Scientist: The target is an EthD domain-containing protein from the leotiomyceta fungi, possibly just one domain of it. The binder is a nanobody, numbered sequentially rather than by an antibody scheme.

Target sequence: MAQVLVVYPSGPSFDHDYYIKSHMPLVAASWGSAGLLSWEILNFTADAPYQVQATLKWKSIADFEAAAASPAAEKVFGDIKNFTSAEPILLKGDVVASQTLA

Starting binder: EVQLVESGGRLVRTGGSLRLSCAASGYTFSDYDMGWFRQAPGKEREVVAAISSLGAITWYADSVKGRFTISRDNAKNTVYLQMNSLKPEDTAVYYCARIAGGILSYKRERFYDYWGQGTQVTVSS

Structure prediction before any mutation:
């Protein structure tokens, strides 16, 4: 199990409605059969240096890299300009431990 | 300590080919995306190509697309830049560098945290 985090810095405007109703469905449609398992959008508290994070759960980092190398990736990454001028950071990693409590 | 050592730069004629290598040490190489930059005399350093940690994602500047190929060998801790159809405009010092902010930060020089010393490529008429 892997996670990919796309994190948008604070400051620039961000169209949250477009992001959730248009961009994330595009992501799911593009990569849902390629190893993307789920997505989750976090709004940071106002004091953070970042405003929005997408958490993308993937079968593996290799599946993510293959998906991001595919033609669909141009549409997904090219859509960013339609909801923000913020320049995101993309972080990726393997989940090495987890526990659900209660 | 992190070290990046480029090699393979030399004088070549227009239309020639050259392969650059970048040997990495002091960190887990396969965890990091990598890039190649170049700096011509009197110009700002510019990103030429970038590659993701597993090698599946590559990016190229428009000026080198179709002529240059970035690759990596994670077993040898090495990044390569194959340069074909070389032009005098490709004359520059070429640097390899490690990307700290992931592949989406490949154009943003501030997210490259370690740099090699550079290798000179000179393309003659």

Where is the site?

Colleague: It spans helical target residues, including E65, F77 and I80, the loop residues E87 and P88, and strand residues V6 and I89 to K92. All structures and binding effects here are computed, not measured. Each step edits the best design so far, the baseline.

Scientist: In the binder, CDR1's D33 forms a salt bridge with target K92, near the like-charged E65. CDR2's L54 rests against target I61, A62 and E65. Would it bind better or worse after D33Y and L54Y?

Colleague: Far worse, the prediction says, so the baseline stays. No reliable pose emerges. Losing the salt bridge may matter, but this step cannot separate the edits.

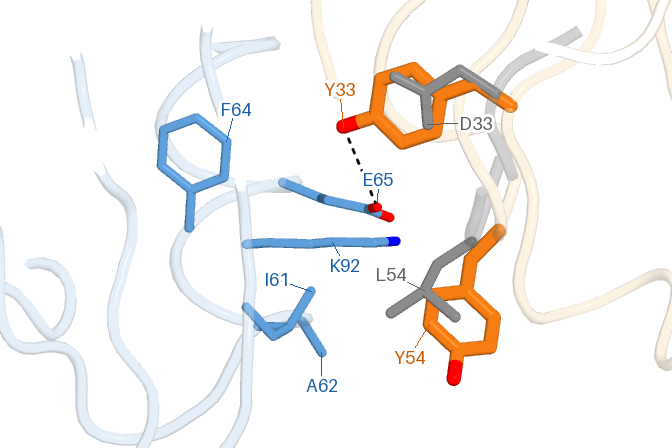
D33Y and L54Y near target I61, E65 and K92, with old side chains gray, new ones orange and target residues blue. These views use one predicted model apiece and draw its polar contacts as dashes; some don't hold up in repeat predictions, and the text doesn't count them.

Scientist: Binder S53, in CDR2, hydrogen-bonds to target E65 and K92. What would you anticipate from S53F?

Colleague: A large predicted decline, so it is dropped. The binder has no convincing placement, plausibly because phenylalanine puts bulk where a small hydroxyl links charged residues.

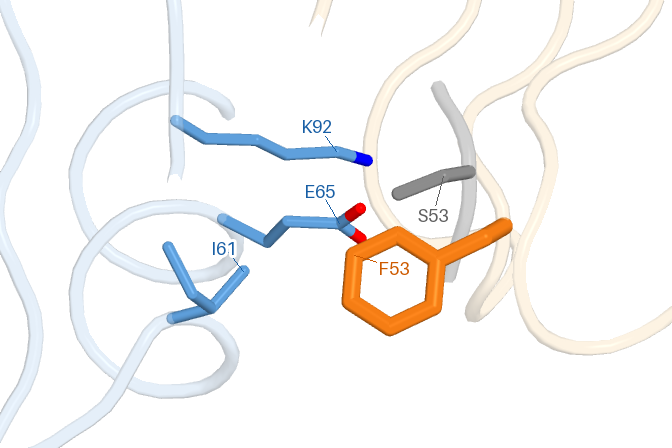
S53F beside target I61, E65 and K92.

Scientist: Binder I57, also in CDR2, lies against target E65 and A68. Does I57V compromise binding?

Colleague: No, it's a predicted improvement and becomes the baseline. V57 meets target A68 and A69, while binder S52 now nestles against target E65. The shorter side chain may let the loop sit closer to the helix.

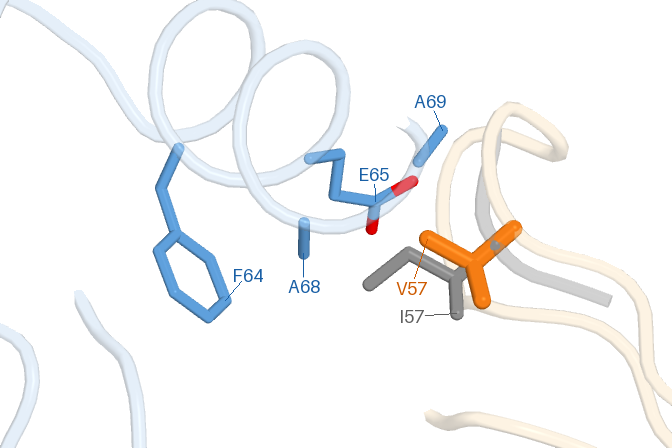
I57V beside target E65, A68 and A69.

Scientist: In CDR3, G101 shares a backbone hydrogen bond with target L90, and R108 touches target E87 in a salt bridge. Do G101V and R108K disrupt association?

Colleague: No, association is predicted to improve, and both carry forward. V101 contacts target L91, binder G102 takes over the bond to L90, and K108 keeps the salt bridge. Added hydrophobic contact could explain it, though either edit might contribute.

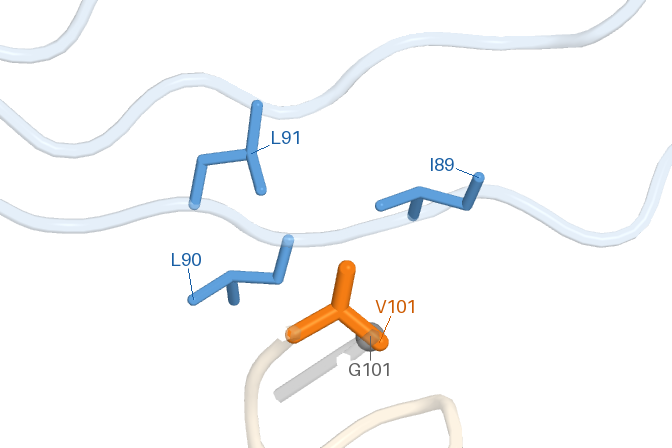
G101V beside target I89, L90 and L91.

Scientist: Binder S53 bonds to target E65 and K92, while CDR3's L104 touches target F77, P88 and L90. Do S53G and L104Y make a better binder?

Colleague: No, a far worse one by prediction, and neither is kept. G53 retains only its backbone bond to E65, and binder S52 stops packing there. Y104 touches target I80 and P88 but leaves F77 and L90. Removing one hydroxyl from a polar site and adding another to a greasy patch could both hurt.

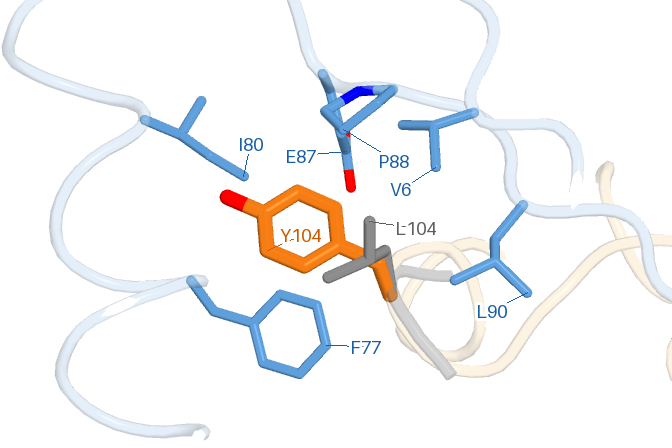
L104Y among target F77, I80, P88 and L90.

Scientist: CDR3's A100 has no lasting target contact, and L104 still meets target F77, P88 and L90. Is binding better or worse after A100R and L104F?

Colleague: Better, as modelled, and both join the baseline. F104 keeps those partners and adds target V6 and I80, while binder I103 gains target L90. The ring probably fills this hydrophobic patch more fully. R100 finds no regular partner, though its contribution isn't isolated.

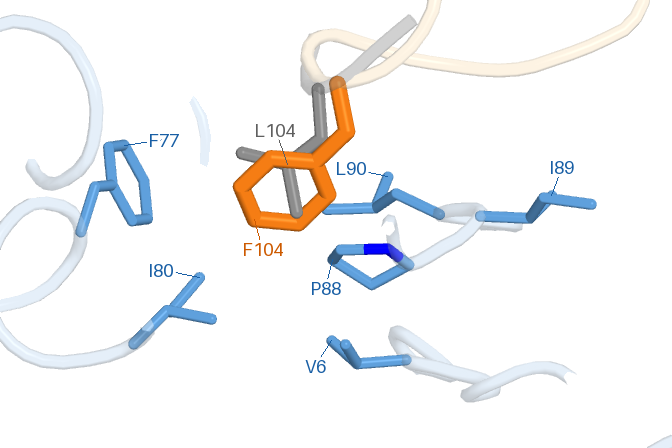
L104F among target V6, F77, I80, P88 and L90.

Scientist: What would you expect from D33Y alone, replacing the binder aspartate paired with target K92?

Colleague: A steep decline in predicted binding, so D33 stays. There is no dependable pose. The salt bridge may be worth more than any repulsion from target E65, or tyrosine may be too large.

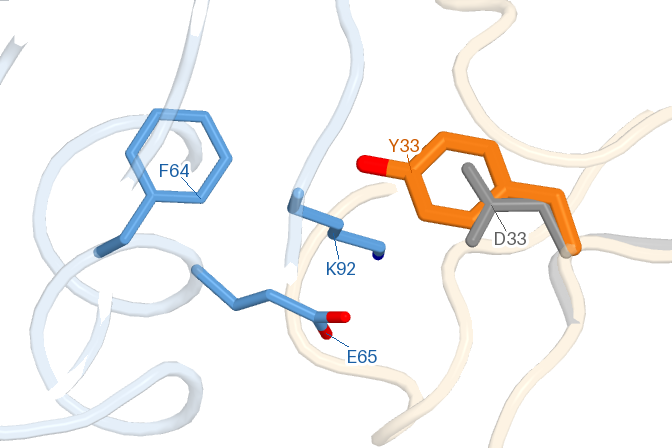
D33Y near target F64, E65 and K92, with the variant laid onto the earlier design's pose.

Scientist: Binder S52 hydrogen-bonds to and touches target E65, and CDR3's F111 leans on target I89. Do S52R and F111S compromise binding?

Colleague: Yes, severely in the prediction, and both are discarded. The complex has no trustworthy arrangement. Arginine might crowd E65 despite its complementary charge, or serine might leave I89 uncovered.

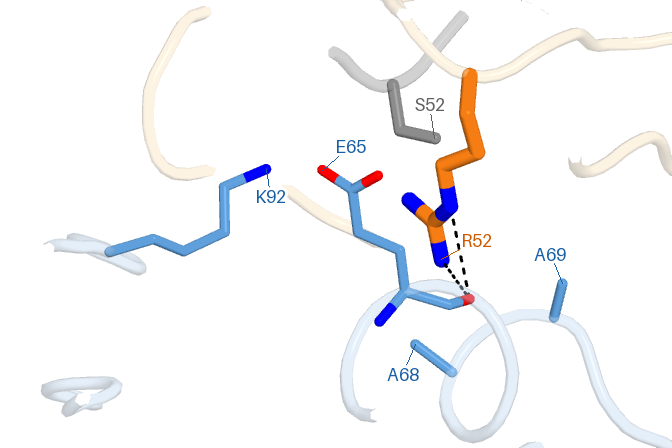
S52R near target E65, A68, A69 and K92.

Scientist: Binder L54 covers target I61, A62 and E65, and binder K108 pairs with target E87. Do L54G and K108R disrupt association?

Colleague: Yes, modelled association is badly disrupted, so the baseline holds. G54 makes no sustained contact, and binder S52 loses its packing against E65. R108 still forms the salt bridge, making the missing leucine the likelier cause, though that is unproven.

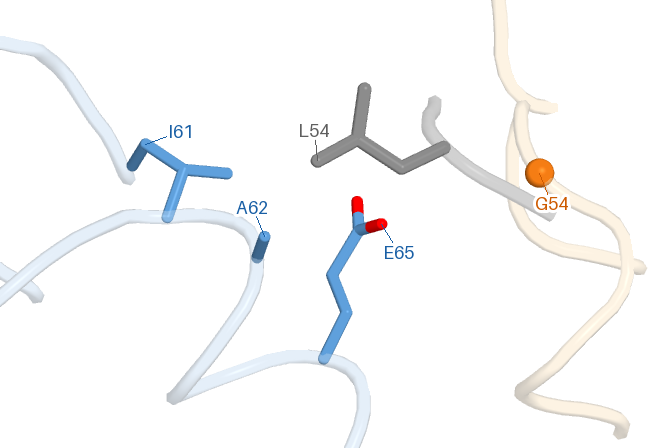
L54G beside target I61, A62 and E65.

Scientist: CDR3's I99 has no consistent partner, while F104 contacts target V6, F77, I80, P88 and L90. Do I99L and F104L make a better binder?

Colleague: No, a worse one is predicted, and neither stays. L104 misses V6 and I80, and L99 remains without a partner. Binder I103 and K108 also lose packing against target L90 and E87, respectively. Leucine probably underfills the patch.

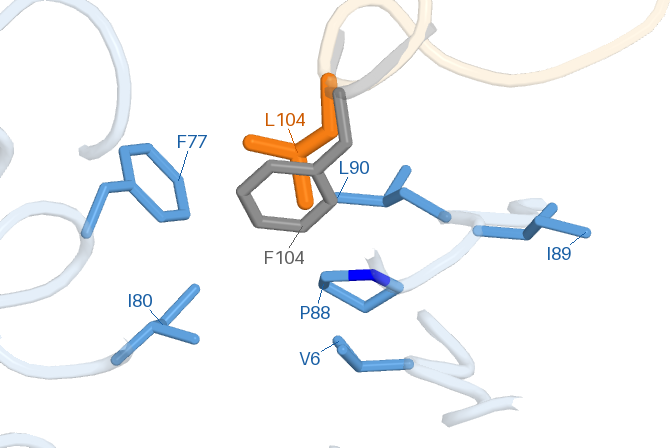
F104L among target V6, F77, I80, P88 and L90.

Scientist: Binder V101 now touches target I89 and L91, and binder K108 bridges to target E87. What would you anticipate from V101G with K108S?

Colleague: A decline in computed binding, so both are set aside. G101 only grazes target L90, and S108 holds no regular contact. Lost hydrophobic contact, lost charge pairing or both could be responsible.

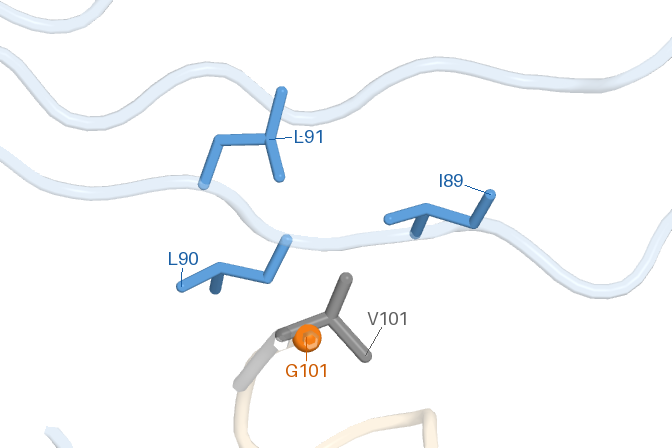
V101G beside target I89, L90 and L91.

Scientist: Binder F104 occupies the patch around target V6, F77 and I80. Does F104W compromise binding relative to the baseline?

Colleague: Yes, heavily, according to the prediction, so F104 remains. W104 keeps only target L90. Binder S52 loses packing and G55 a backbone bond at target E65, while binder I103 leaves target F77. Tryptophan seems too big, shifting the binder enough to disturb CDR2 as well.

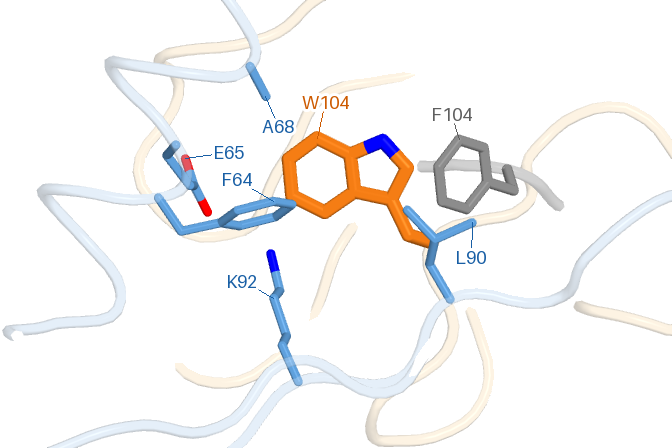
F104W with target F64, E65, A68, L90 and K92, the old binder laid onto the new pose.

Scientist: Binder D33 sits near target E65 and pairs with target K92. Does D33S disrupt association?

Colleague: Yes, predicted association suffers greatly, and the edit is rejected. No credible pose remains. Since small serine fails as tyrosine does, the lost negative charge is a better explanation than bulk.

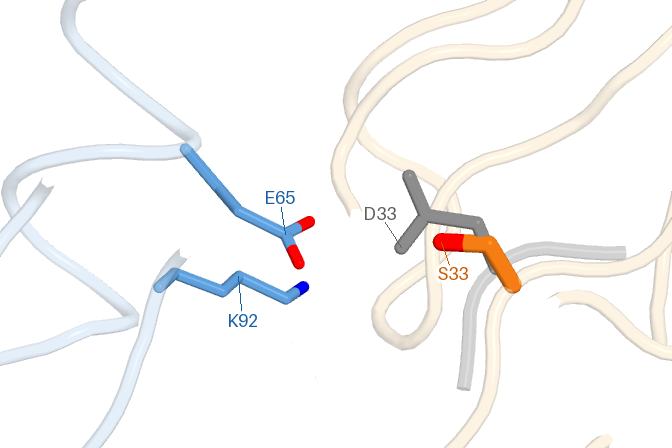
D33S beside target E65 and K92.

Scientist: Binder F104 sits in the target's hydrophobic patch, and binder F111 against target I89. Do F104V and F111L make a better binder?

Colleague: No, a much worse one as modelled, so both rings stay. V104 reaches only target P88 and L90, L111 has no stable contact, and binder I103 loses target F77 and L90. Both replacements may be too small, but their effects aren't separated.

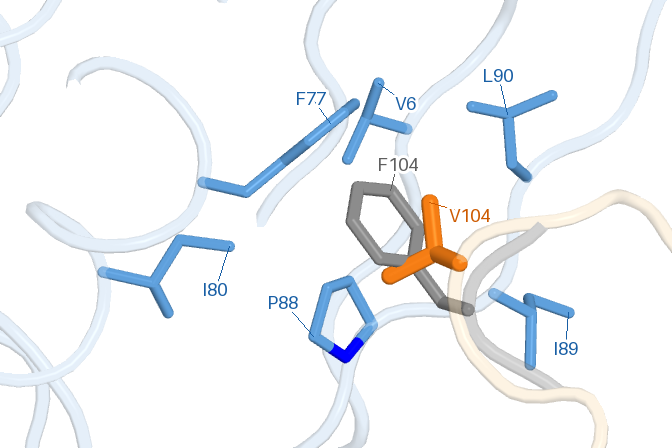
F104V among target V6, F77, I80, P88 and L90.

Scientist: Would binding be better or worse after V101G alone, removing the binder side chain that meets target I89 and L91?

Colleague: Worse, apparently, in the prediction, so V101 is retained. G101 makes a backbone hydrogen bond with target L90, which doesn't seem to repay the lost packing. This isolates a benefit of valine.

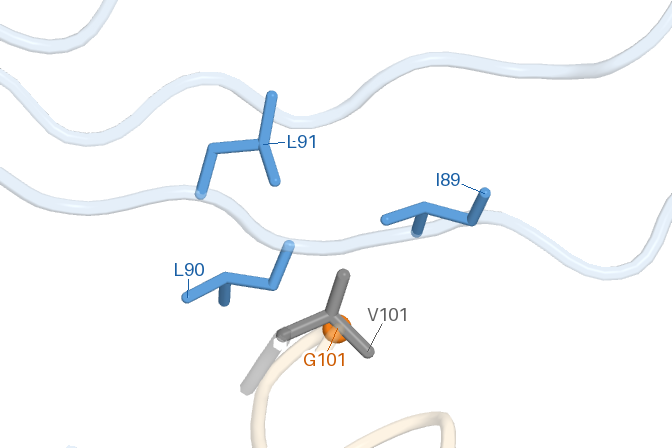
V101G alongside target I89, L90 and L91.

Scientist: Binder L54 lies on target I61, A62 and E65, and binder F104 in the patch around target F77. What would you expect from L54Y with F104V?

Colleague: A large computed decline, leaving the baseline unchanged. Y54 preserves leucine's contacts, but V104 moves to target L90 and K92, bonding to L90's backbone. Binder A56 loses its backbone bond to target E65, and binder V101 and I103 lose target L91 and L90. That points toward F104V without clearing L54Y.

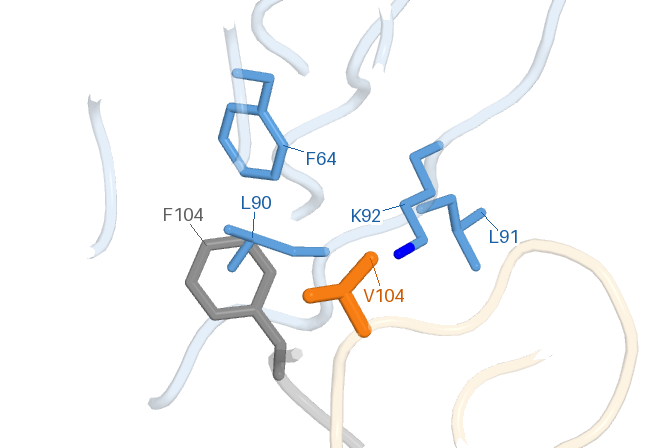
F104V with target F64, L90, L91 and K92, the old binder laid onto the new pose.

Scientist: Which design comes out best overall?

Colleague: The one carrying I57V, A100R, G101V, L104F and R108K. It is predicted to bind far better than the start, with a confidently modelled interface.

Final binder: EVQLVESGGRLVRTGGSLRLSCAASGYTFSDYDMGWFRQAPGKEREVVAAISSLGAVTWYADSVKGRFTISRDNAKNTVYLQMNSLKPEDTAVYYCARIRVGIFSYKKERFYDYWGQGTQVTVSS

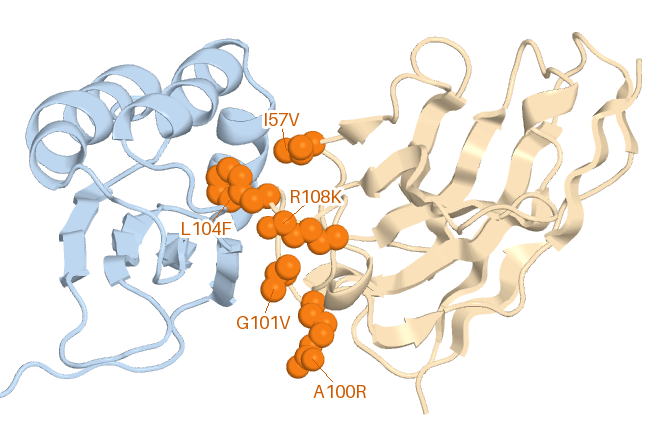
The final complex, with the target pale blue, the binder pale orange and side chains that differ from the start as orange spheres.

Scientist: So what does this target want from a binder?

Colleague: Around target E65 and K92, the predictions favor an acidic D33 on the binder, small hydrogen-bonding S52 and S53, and backbone bonds from binder residues 53 to 56. Hydrophobic L54 and compact V57 cover the adjoining target helix.

In CDR3, they favor V101 against target I89 and L91, G102 bonding to target L90's backbone, and I103 with F104 on the hydrophobic patch. Phenylalanine appears to fit best there, as designs with leucine, valine, tyrosine or tryptophan fare worse, though only tryptophan is tested alone. A positive residue at binder 108 facing target E87 and binder F111 on target I89 also look useful, on evidence from paired edits.

The predictions argue against removing the binder's charge at 33, adding bulk at its CDR2 serines, stripping its hydrophobic contacts down to glycine, and overfilling or underfilling the patch at position 104.